Engineer: The target, a DUF302 domain-containing protein from Hyphomicrobiales, has this sequence: MTYADAANMIIATAWDANPKDAVKLVKDFRDLPANRVRETVYVAKDALGSTFGEALSNMIESIPEERAAFSAPDDAPGHMSVRVIMYGPDPRADVIFVKDGEANTFEFGPMFSRPIDLRRTVEFSQITLGFVGEAIADGFPK

The starting binder is: HRRRRRRLRELAEALAKNDELRRKFFEAMFAVRQGQMTWSEFFAKNPDFRDLAEFAKDYLDDDEFDDDDKTSRLMRRLAVALALLMN

Backbone model:
């Protein structure tokens, strides 16, 4: 399993797509372009990746390397968390990094969305990304 | 590879502390993605990035270092590490 395969699996599983719609759903989310970052110090909007799928793939690879920061108690210096939020029915996604109370939000998708009142969100965190990333790096148990 | 991971983190920490180098690094990533330059051209023009260039050459074989796609993937890993360090 590649990191890209894992990113696609997480998208499909998180949205709970039926098999008939899963291919299109995965494509719609993975291809969302990096469009903006909201940050307190300069970092490029595409620092995580040019697309949401790329960003997920890169985070799945990288988060296990930073386990100490993600495992620290919530109130300890250096504690870090990552929230990934997928939005529908028009696909959009946010990746939100919080460290020491400061948040950087990497936004994926078009700058404009339709004003749709019936909305859906799905959220997961560094816990999912870290678990999958460790499994790929260490190999799946037999 | 623990040594390579430690060096990658050290380079990311250095960029996190230097706004001018950090901006140049992300500008290079954009320019390379747009086909405006290669990483080899960037490193030749920017001696302040000598440590990063040396790391990339050690991490990649000579053939891989000249492969801009492979160098770009390594630079992406640095960018992600940097994003994780920034607050």
């Amino acid at each position: 399993m590649t990191y890209a395969d894992a990113a696609n699996m997480i998208i499909a599983t998180a949205w709970d797509a039926n098999p008939k719609d899963a291919v299109k759903l995965v494509k719609d989310f993975r291809d969302l372009p990096a469009n903006r970052v909201r940050e307190t110090v300069y970092v490029a909007k595409d620092a995580l990746g040019s697309t949401f799928g790329e960003a997920l793939s890169n985070m799945i690879e990288s988060i296990p390397e930073e386990r100490a920061a993600f495992s620290a108690p919530d109130d300890a210096p250096g504690h870090m968390s990552v929230r990934v939020i997928m939005y529908g029915p028009d696909p959009r996604a946010d990746v939100i990094f919080v460290k020491d109370g400061e948040a950087n939000t990497f936004e994926f998708g078009p700058m404009f969305s339709r004003p749709i009142d019936l909305r859906r969100t799905v959220e997961f965190s560094q816990i999912t990304l870290g678990f999958v990333g460790e499994a790929i790096a260490d190999g799946f148990p037999k | 590879h623990r040594r390579r991971r430690r060096r990658l983190r050290e380079l990311a920490e250095a960029l996190a502390k230097n706004d001018e180098l950090r901006r140049k690094f992300f500008e290079a990533m954009f320019a390379v993605r747009q086909g405006q330059m290669t990483w080899s051209e960037f490193f030749a023009k920017n001696p302040d990035f000598r440590d990063l260039a040396e790391f990339a050459k050690d991490y990649l074989d000579d053939d891989e270092f000249d492969d801009d796609d492979k160098t770009s993937r390594l630079m992406r890993r640095l960018a992600v590490a940097l994003a994780l360090l920034m607050n």

Where do they meet?

Analyst: Binder helices 2 and 6 and the tail cover the target's loop from V41 to G49, its hydrophobic F70, M80 and F97, and its acidic E61 and E65. All structures and binding changes here are computed, not measured. Each candidate is compared with the reference, the best design so far.

Engineer: Binder R9 grazes target E66, and V80, in helix 6, rests against target L48, N58 and S62. Does R9N+V80N improve binding?

Analyst: No, predicted binding drops, and no reliable pose emerges. Asparagine may be too polar beside target L48, but either replacement could be responsible.

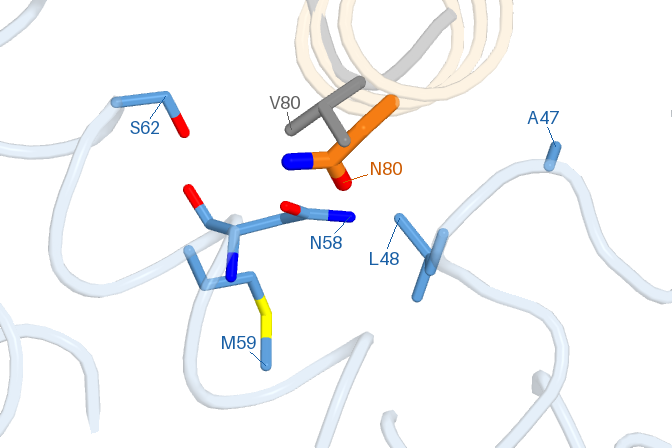
V80N near target L48, N58 and S62, with the old side chain gray, the new one orange and target residues blue. Throughout, dashed lines are the polar contacts of just the one model drawn; the description keeps to bonds found in a majority of the models.

Engineer: Binder A81, in helix 6, has no consistent contact. Does A81R improve recognition?

Analyst: Yes, predicted recognition improves, and this becomes the reference. The arginine forms a salt bridge with target E66, probably reaching a charge that alanine cannot use.

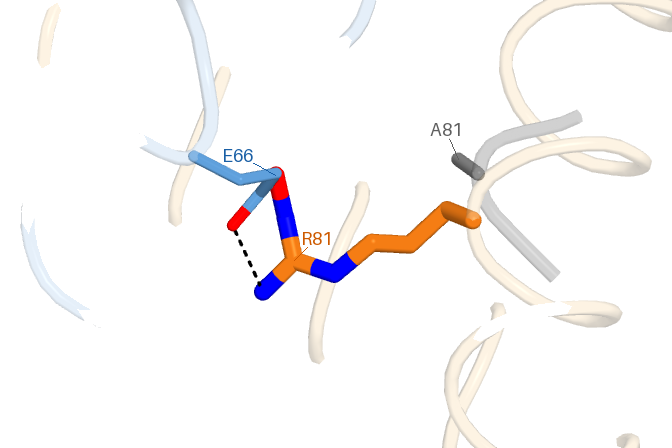
A81R with target E66.

Engineer: Binder R76, in helix 6, hydrogen-bonds to the backbone of target D46 and A47 and lies against L48 and N58. Should I worry about R9N+R76V?

Analyst: Yes, predicted binding falls sharply, leaving no trustworthy pose. Valine cannot make those bonds and suits helices poorly, but R9N may share the blame.

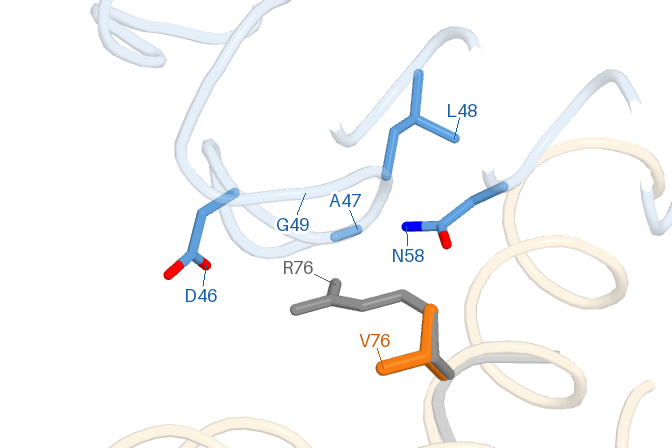
R76V laid onto the earlier pose, near target D46, A47 and N58.

Engineer: Binder F26, in helix 2, covers target Y42 through A44 and A47. R81 pairs with target E66, and L84, in helix 6, touches target F70 and F97. Rate F26L+R81K+L84W.

Analyst: Most likely very harmful, with no dependable pose predicted. Leucine may cover the loop less well, or tryptophan may crowd its site; the effects cannot be separated.

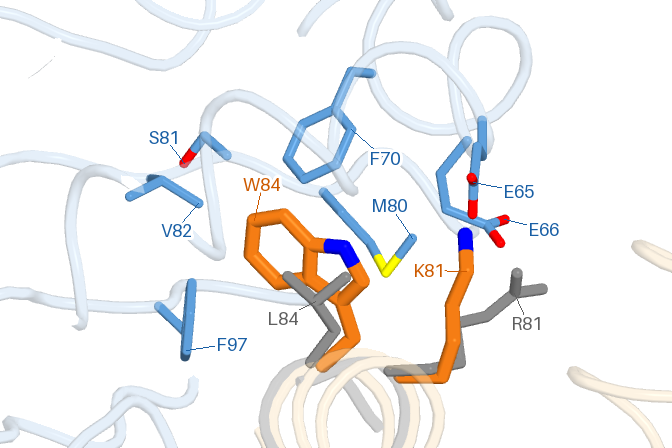
L84W and R81K laid onto the earlier pose, near target E66, F70 and F97.

Engineer: Binder N87, at the tail's tip, touches target K99 and E102. Would N87Y bind less well than the reference?

Analyst: No, it is predicted to bind better and is carried forward. Tyrosine keeps those contacts and adds a backbone hydrogen bond to target T40, which may help settle the tail.

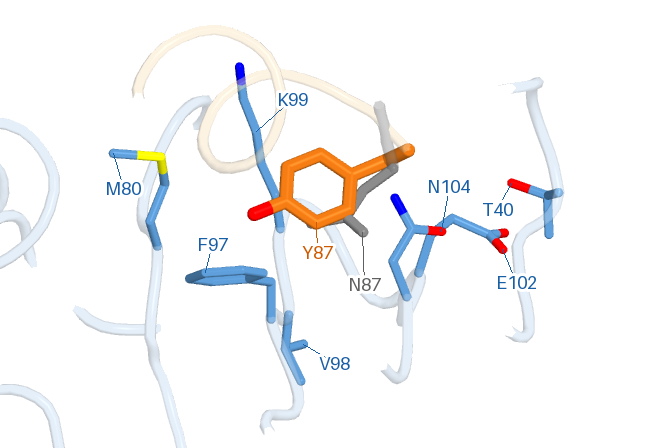
N87Y with target T40, K99 and E102.

Engineer: Binder R23, in helix 2, leans on target Y42, while A79, in helix 6, brushes target A47. Does R23Q+A79K strengthen binding?

Analyst: No, predicted binding is far worse, and the pose is uncertain. Lysine may be too large so near the target loop, though losing R23 could also matter.

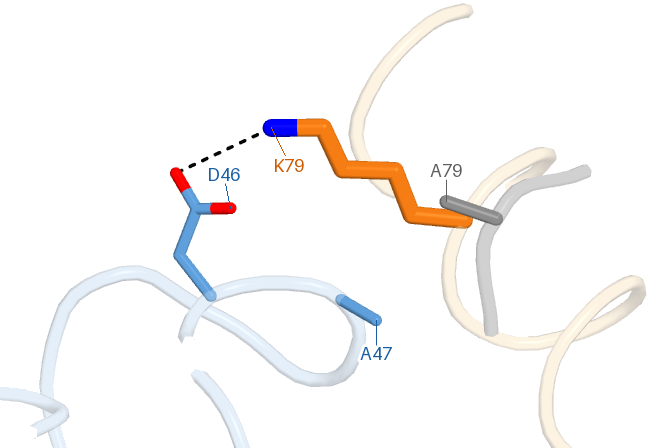
A79K near target D46 and A47.

Engineer: Binder R9 now forms a salt bridge with target E66, and R77, in helix 6, with target E61 and E65. Is recognition better with R9N+R77Y?

Analyst: No, predicted recognition worsens greatly, without a reliable pose. Both replacements remove positive charge facing an acidic helix, a plausible cause.

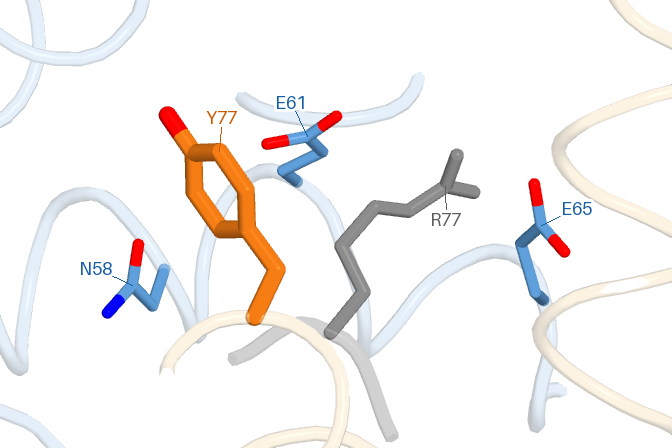
R77Y near target N58, E61 and E65.

Engineer: Is R77Y alone a worry, given R77's pairing with those target glutamates?

Analyst: Yes, predicted binding is again far worse, with no settled pose. This replacement is enough by itself, presumably because tyrosine cannot form the salt bridges.

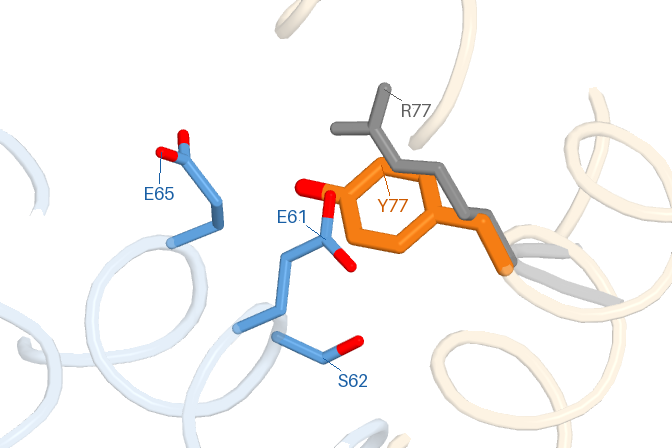
R77Y near target E61, S62 and E65.

Engineer: Binder L84 sits against target F70 and F97. How do you rate L84A?

Analyst: Most likely neutral in the predictions, so the reference stays. Alanine retains target F97, while binder V80 gains target S62 and binder A83 gains target L48. Those gains may compensate, or leucine may contribute little.

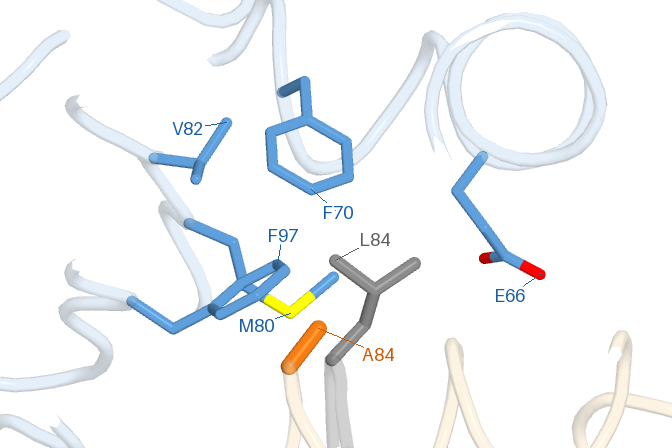
L84A near target F70 and F97.

Engineer: Would L84F, replacing that same leucine beside target F70 and F97, bind less well?

Analyst: No, it is predicted to bind far better and becomes the reference. The ring contacts target S62, I63, E66, F70, M80 and F97. It apparently fills a largely hydrophobic pocket that both leucine and alanine leave underfilled.

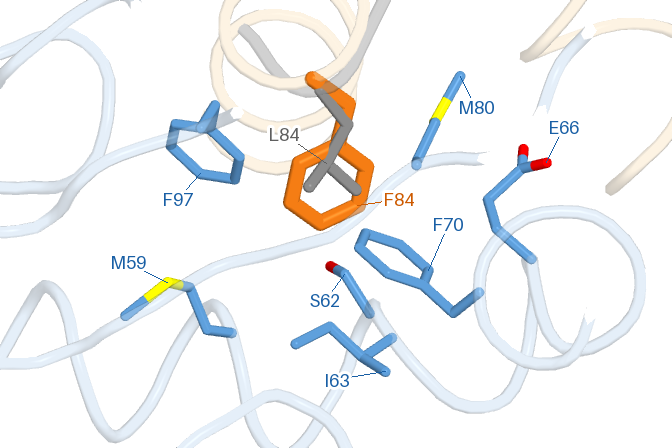
L84F among target I63, F70, M80 and F97.

Engineer: Binder F30, in helix 2, has no stable contact, and A83, in helix 6, touches target L48 and F106. Does F30D+A83I raise binding?

Analyst: Yes, predicted binding rises, and both are kept. Isoleucine extends the packing to target V43, A47 and F97, while aspartate lands near the like-charged target D46. That suggests I83 drives the gain, though neither replacement is tested alone.

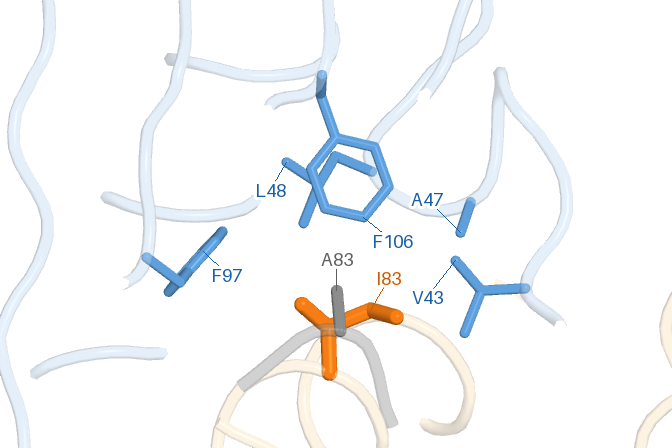
A83I among target V43, L48, F97 and F106.

Engineer: Binder M29, in helix 2, makes no lasting contact. Does M29Q give better recognition?

Analyst: No, predicted recognition is much worse. Glutamine touches target A44, but binder R22 and R76 lose hydrogen bonds to the backbone of target Y42 and A47. Methionine may support the binder's own packing; the contacts alone do not explain so large a drop.

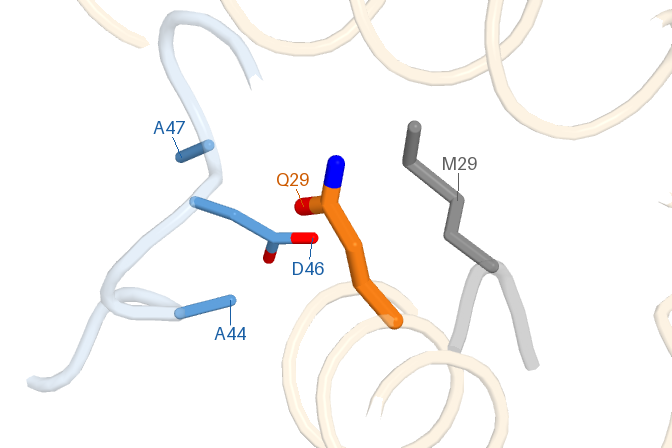
M29Q near target A44, D46 and A47.

Engineer: Binder D30 lies near target D46, F84 occupies the pocket, and M86, in the tail, touches target V41 and V43 and bonds through its backbone to K99. Could D30F+F84L+M86P wreck binding?

Analyst: Yes, a large loss is predicted. F30 finds no partner, leucine loses target M59 and I63, and proline, lacking a backbone NH, only skims target K99. Undoing L84F is a likely contributor, but the tail may matter too.

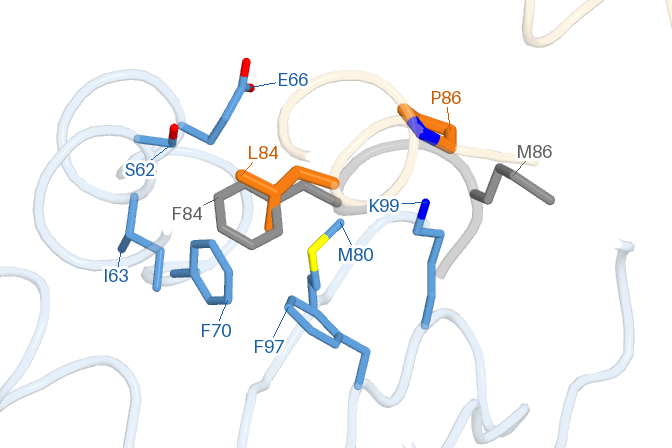
F84L and M86P near target I63, F70, F97 and K99.

Engineer: Binder R76 bonds to the backbone of target D46 and A47, and F84 contacts target M59, S62, I63, F70 and F97. Your rating for R76A+F84I?

Analyst: Very harmful, the predictions suggest. Alanine only brushes target A47 and N58, while isoleucine touches target E66, F70 and M80 but misses I63 and F97. Losing the ring may be the cause, though this pair cannot establish that.

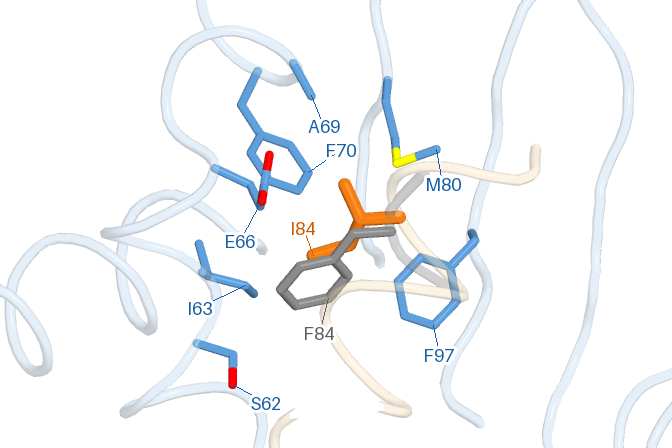
F84I near target I63, F70, M80 and F97.

Engineer: Binder E13 and K17, in helix 1, have no regular target contact, while V80 touches target L48 and N58. Would E13I+K17A+V80T bind more weakly?

Analyst: No, predicted binding is stronger, making this the reference. Threonine keeps those contacts and adds target M59, while I13 and A17 still have no partner. Threonine's valine-like shape may suit this partly polar spot, but the helix 1 replacements could act indirectly.

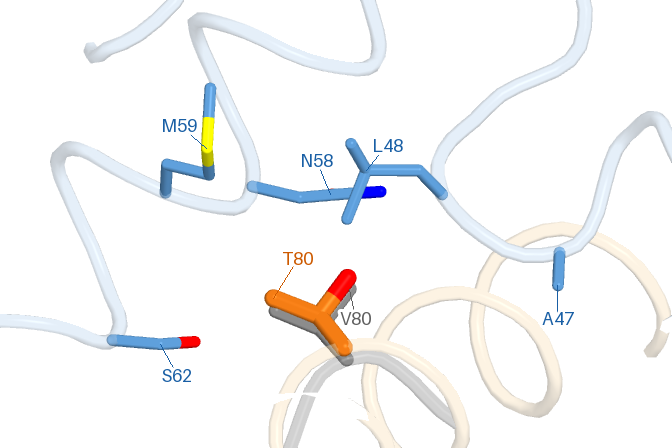
V80T with target L48, N58 and M59.

Engineer: Binder E20, in helix 2, has no consistent partner. Does E20D help binding?

Analyst: No, predicted binding stays about the same, and so does the reference. Aspartate finds no partner either, so keeping the charge on a shorter side chain probably matters little.

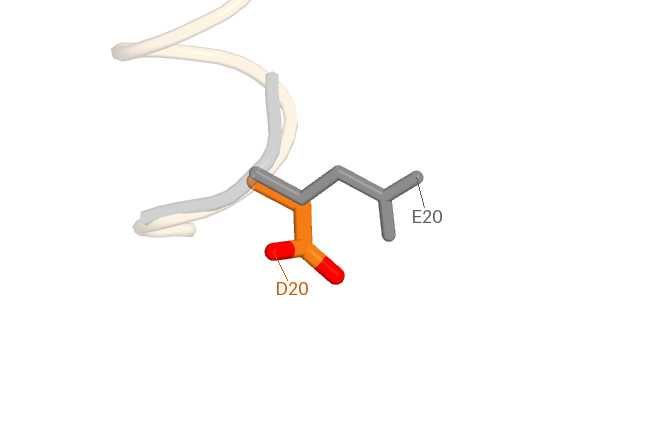
E20D, with no target residue close enough to draw.

Engineer: Binder Y87 now bonds to the backbone of target V41 and lies against V43, F97, N104 and F106. Does Y87N improve recognition?

Analyst: No, predicted recognition is essentially unchanged, and the reference stands. Asparagine merely grazes target K99, while binder R81 trades target E66 for E61. The tyrosine seems dispensable now, perhaps because I83 and F84 anchor this end.

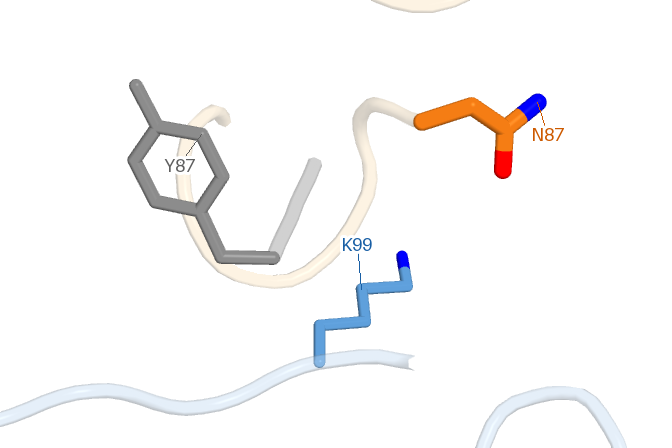
Y87N near target K99, with the old binder laid onto the new pose.

Engineer: Binder R76 now forms salt bridges with target D46 and E54, and R77 with target E61. Should R76H+R77H concern me?

Analyst: Yes, binding is predicted to worsen. H76 hydrogen-bonds to target D46 and E54, and H77 touches target E61, but the salt bridges disappear. Histidine is mostly uncharged, and given R77Y, the loss at 77 is a likely cause.

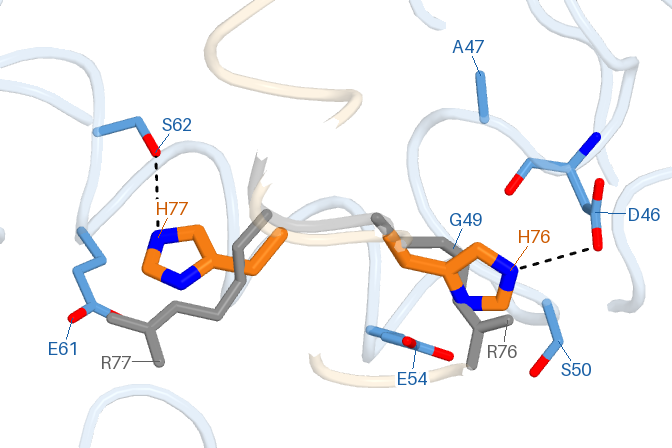
R76H and R77H near target D46, E54 and E61.

Engineer: Binder R76 pairs with target D46 and E54, and Y87 lies against target V43, F97 and F106. Rate R76A+Y87N.

Analyst: Most likely beneficial in the predictions, so both are kept. A76 only skims the target loop, E54 and N58, N87 grazes target K99, and binder R81 gains a salt bridge with target E61. Since Y87N alone is neutral, R76A probably supplies the gain, although its contacts do not show why. That also points to F84I in the earlier R76A+F84I loss.

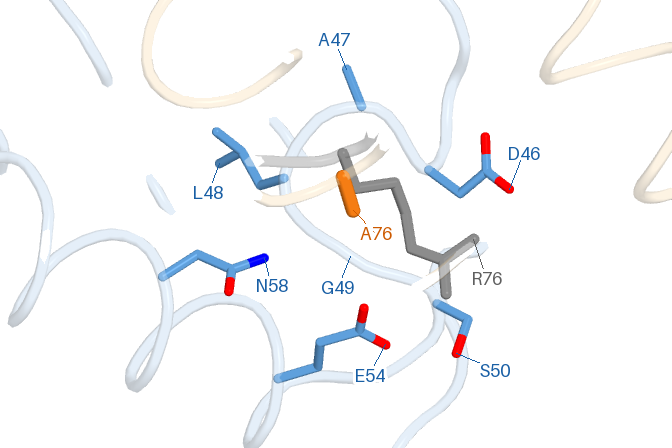
R76A near target D46, E54 and N58.

Engineer: Which design comes out best overall?

Analyst: That one, which carries E13I+K17A+F30D+R76A+V80T+A81R+A83I+L84F, with position 87 back to asparagine. It has a confidently modelled interface and is predicted to bind far better than the start.

Its sequence is: HRRRRRRLRELAIALAANDELRRKFFEAMDAVRQGQMTWSEFFAKNPDFRDLAEFAKDYLDDDEFDDDDKTSRLMARLATRLIFLMN

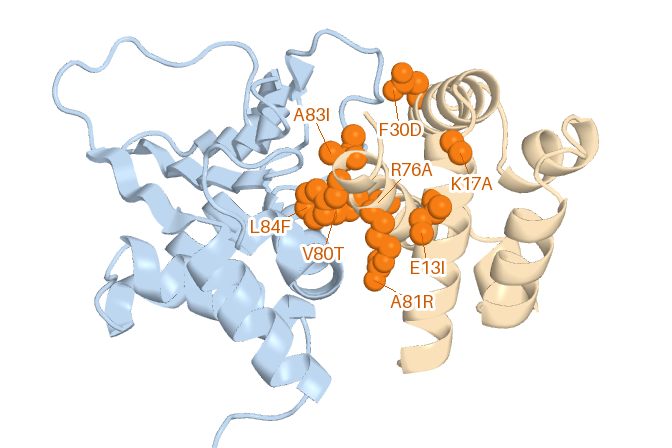
The final complex, with the target pale blue, the binder pale orange and side chains that differ from the start as orange spheres.

Engineer: What does this target want from a binder?

Analyst: The predictions favor a hydrophobic anchor flanked by positive charge. Phenylalanine at binder position 84 fills the pocket around target I63, F70, M80 and F97, with isoleucine at 83 covering target V43, L48 and F106. Arginines at binder 77 and 81 face the target's acidic E61 and E65, and binder R9 pairs with target E66. Binder F26, M29 and M86 line the target loop, though only M29 is tested alone. Compact side chains suit binder positions 76, 79 and 80 in the final design, while 20 and 87 tolerate the replacements tried there.

The clearest things to avoid are tyrosine in place of binder R77 and glutamine in place of M29. Giving up F84 also looks costly. Asparagine at binder 9 or 80, valine at 76, lysine at 79, tryptophan at 84 and proline at 86 deserve caution, but each appears only alongside other replacements, so its own effect is uncertain.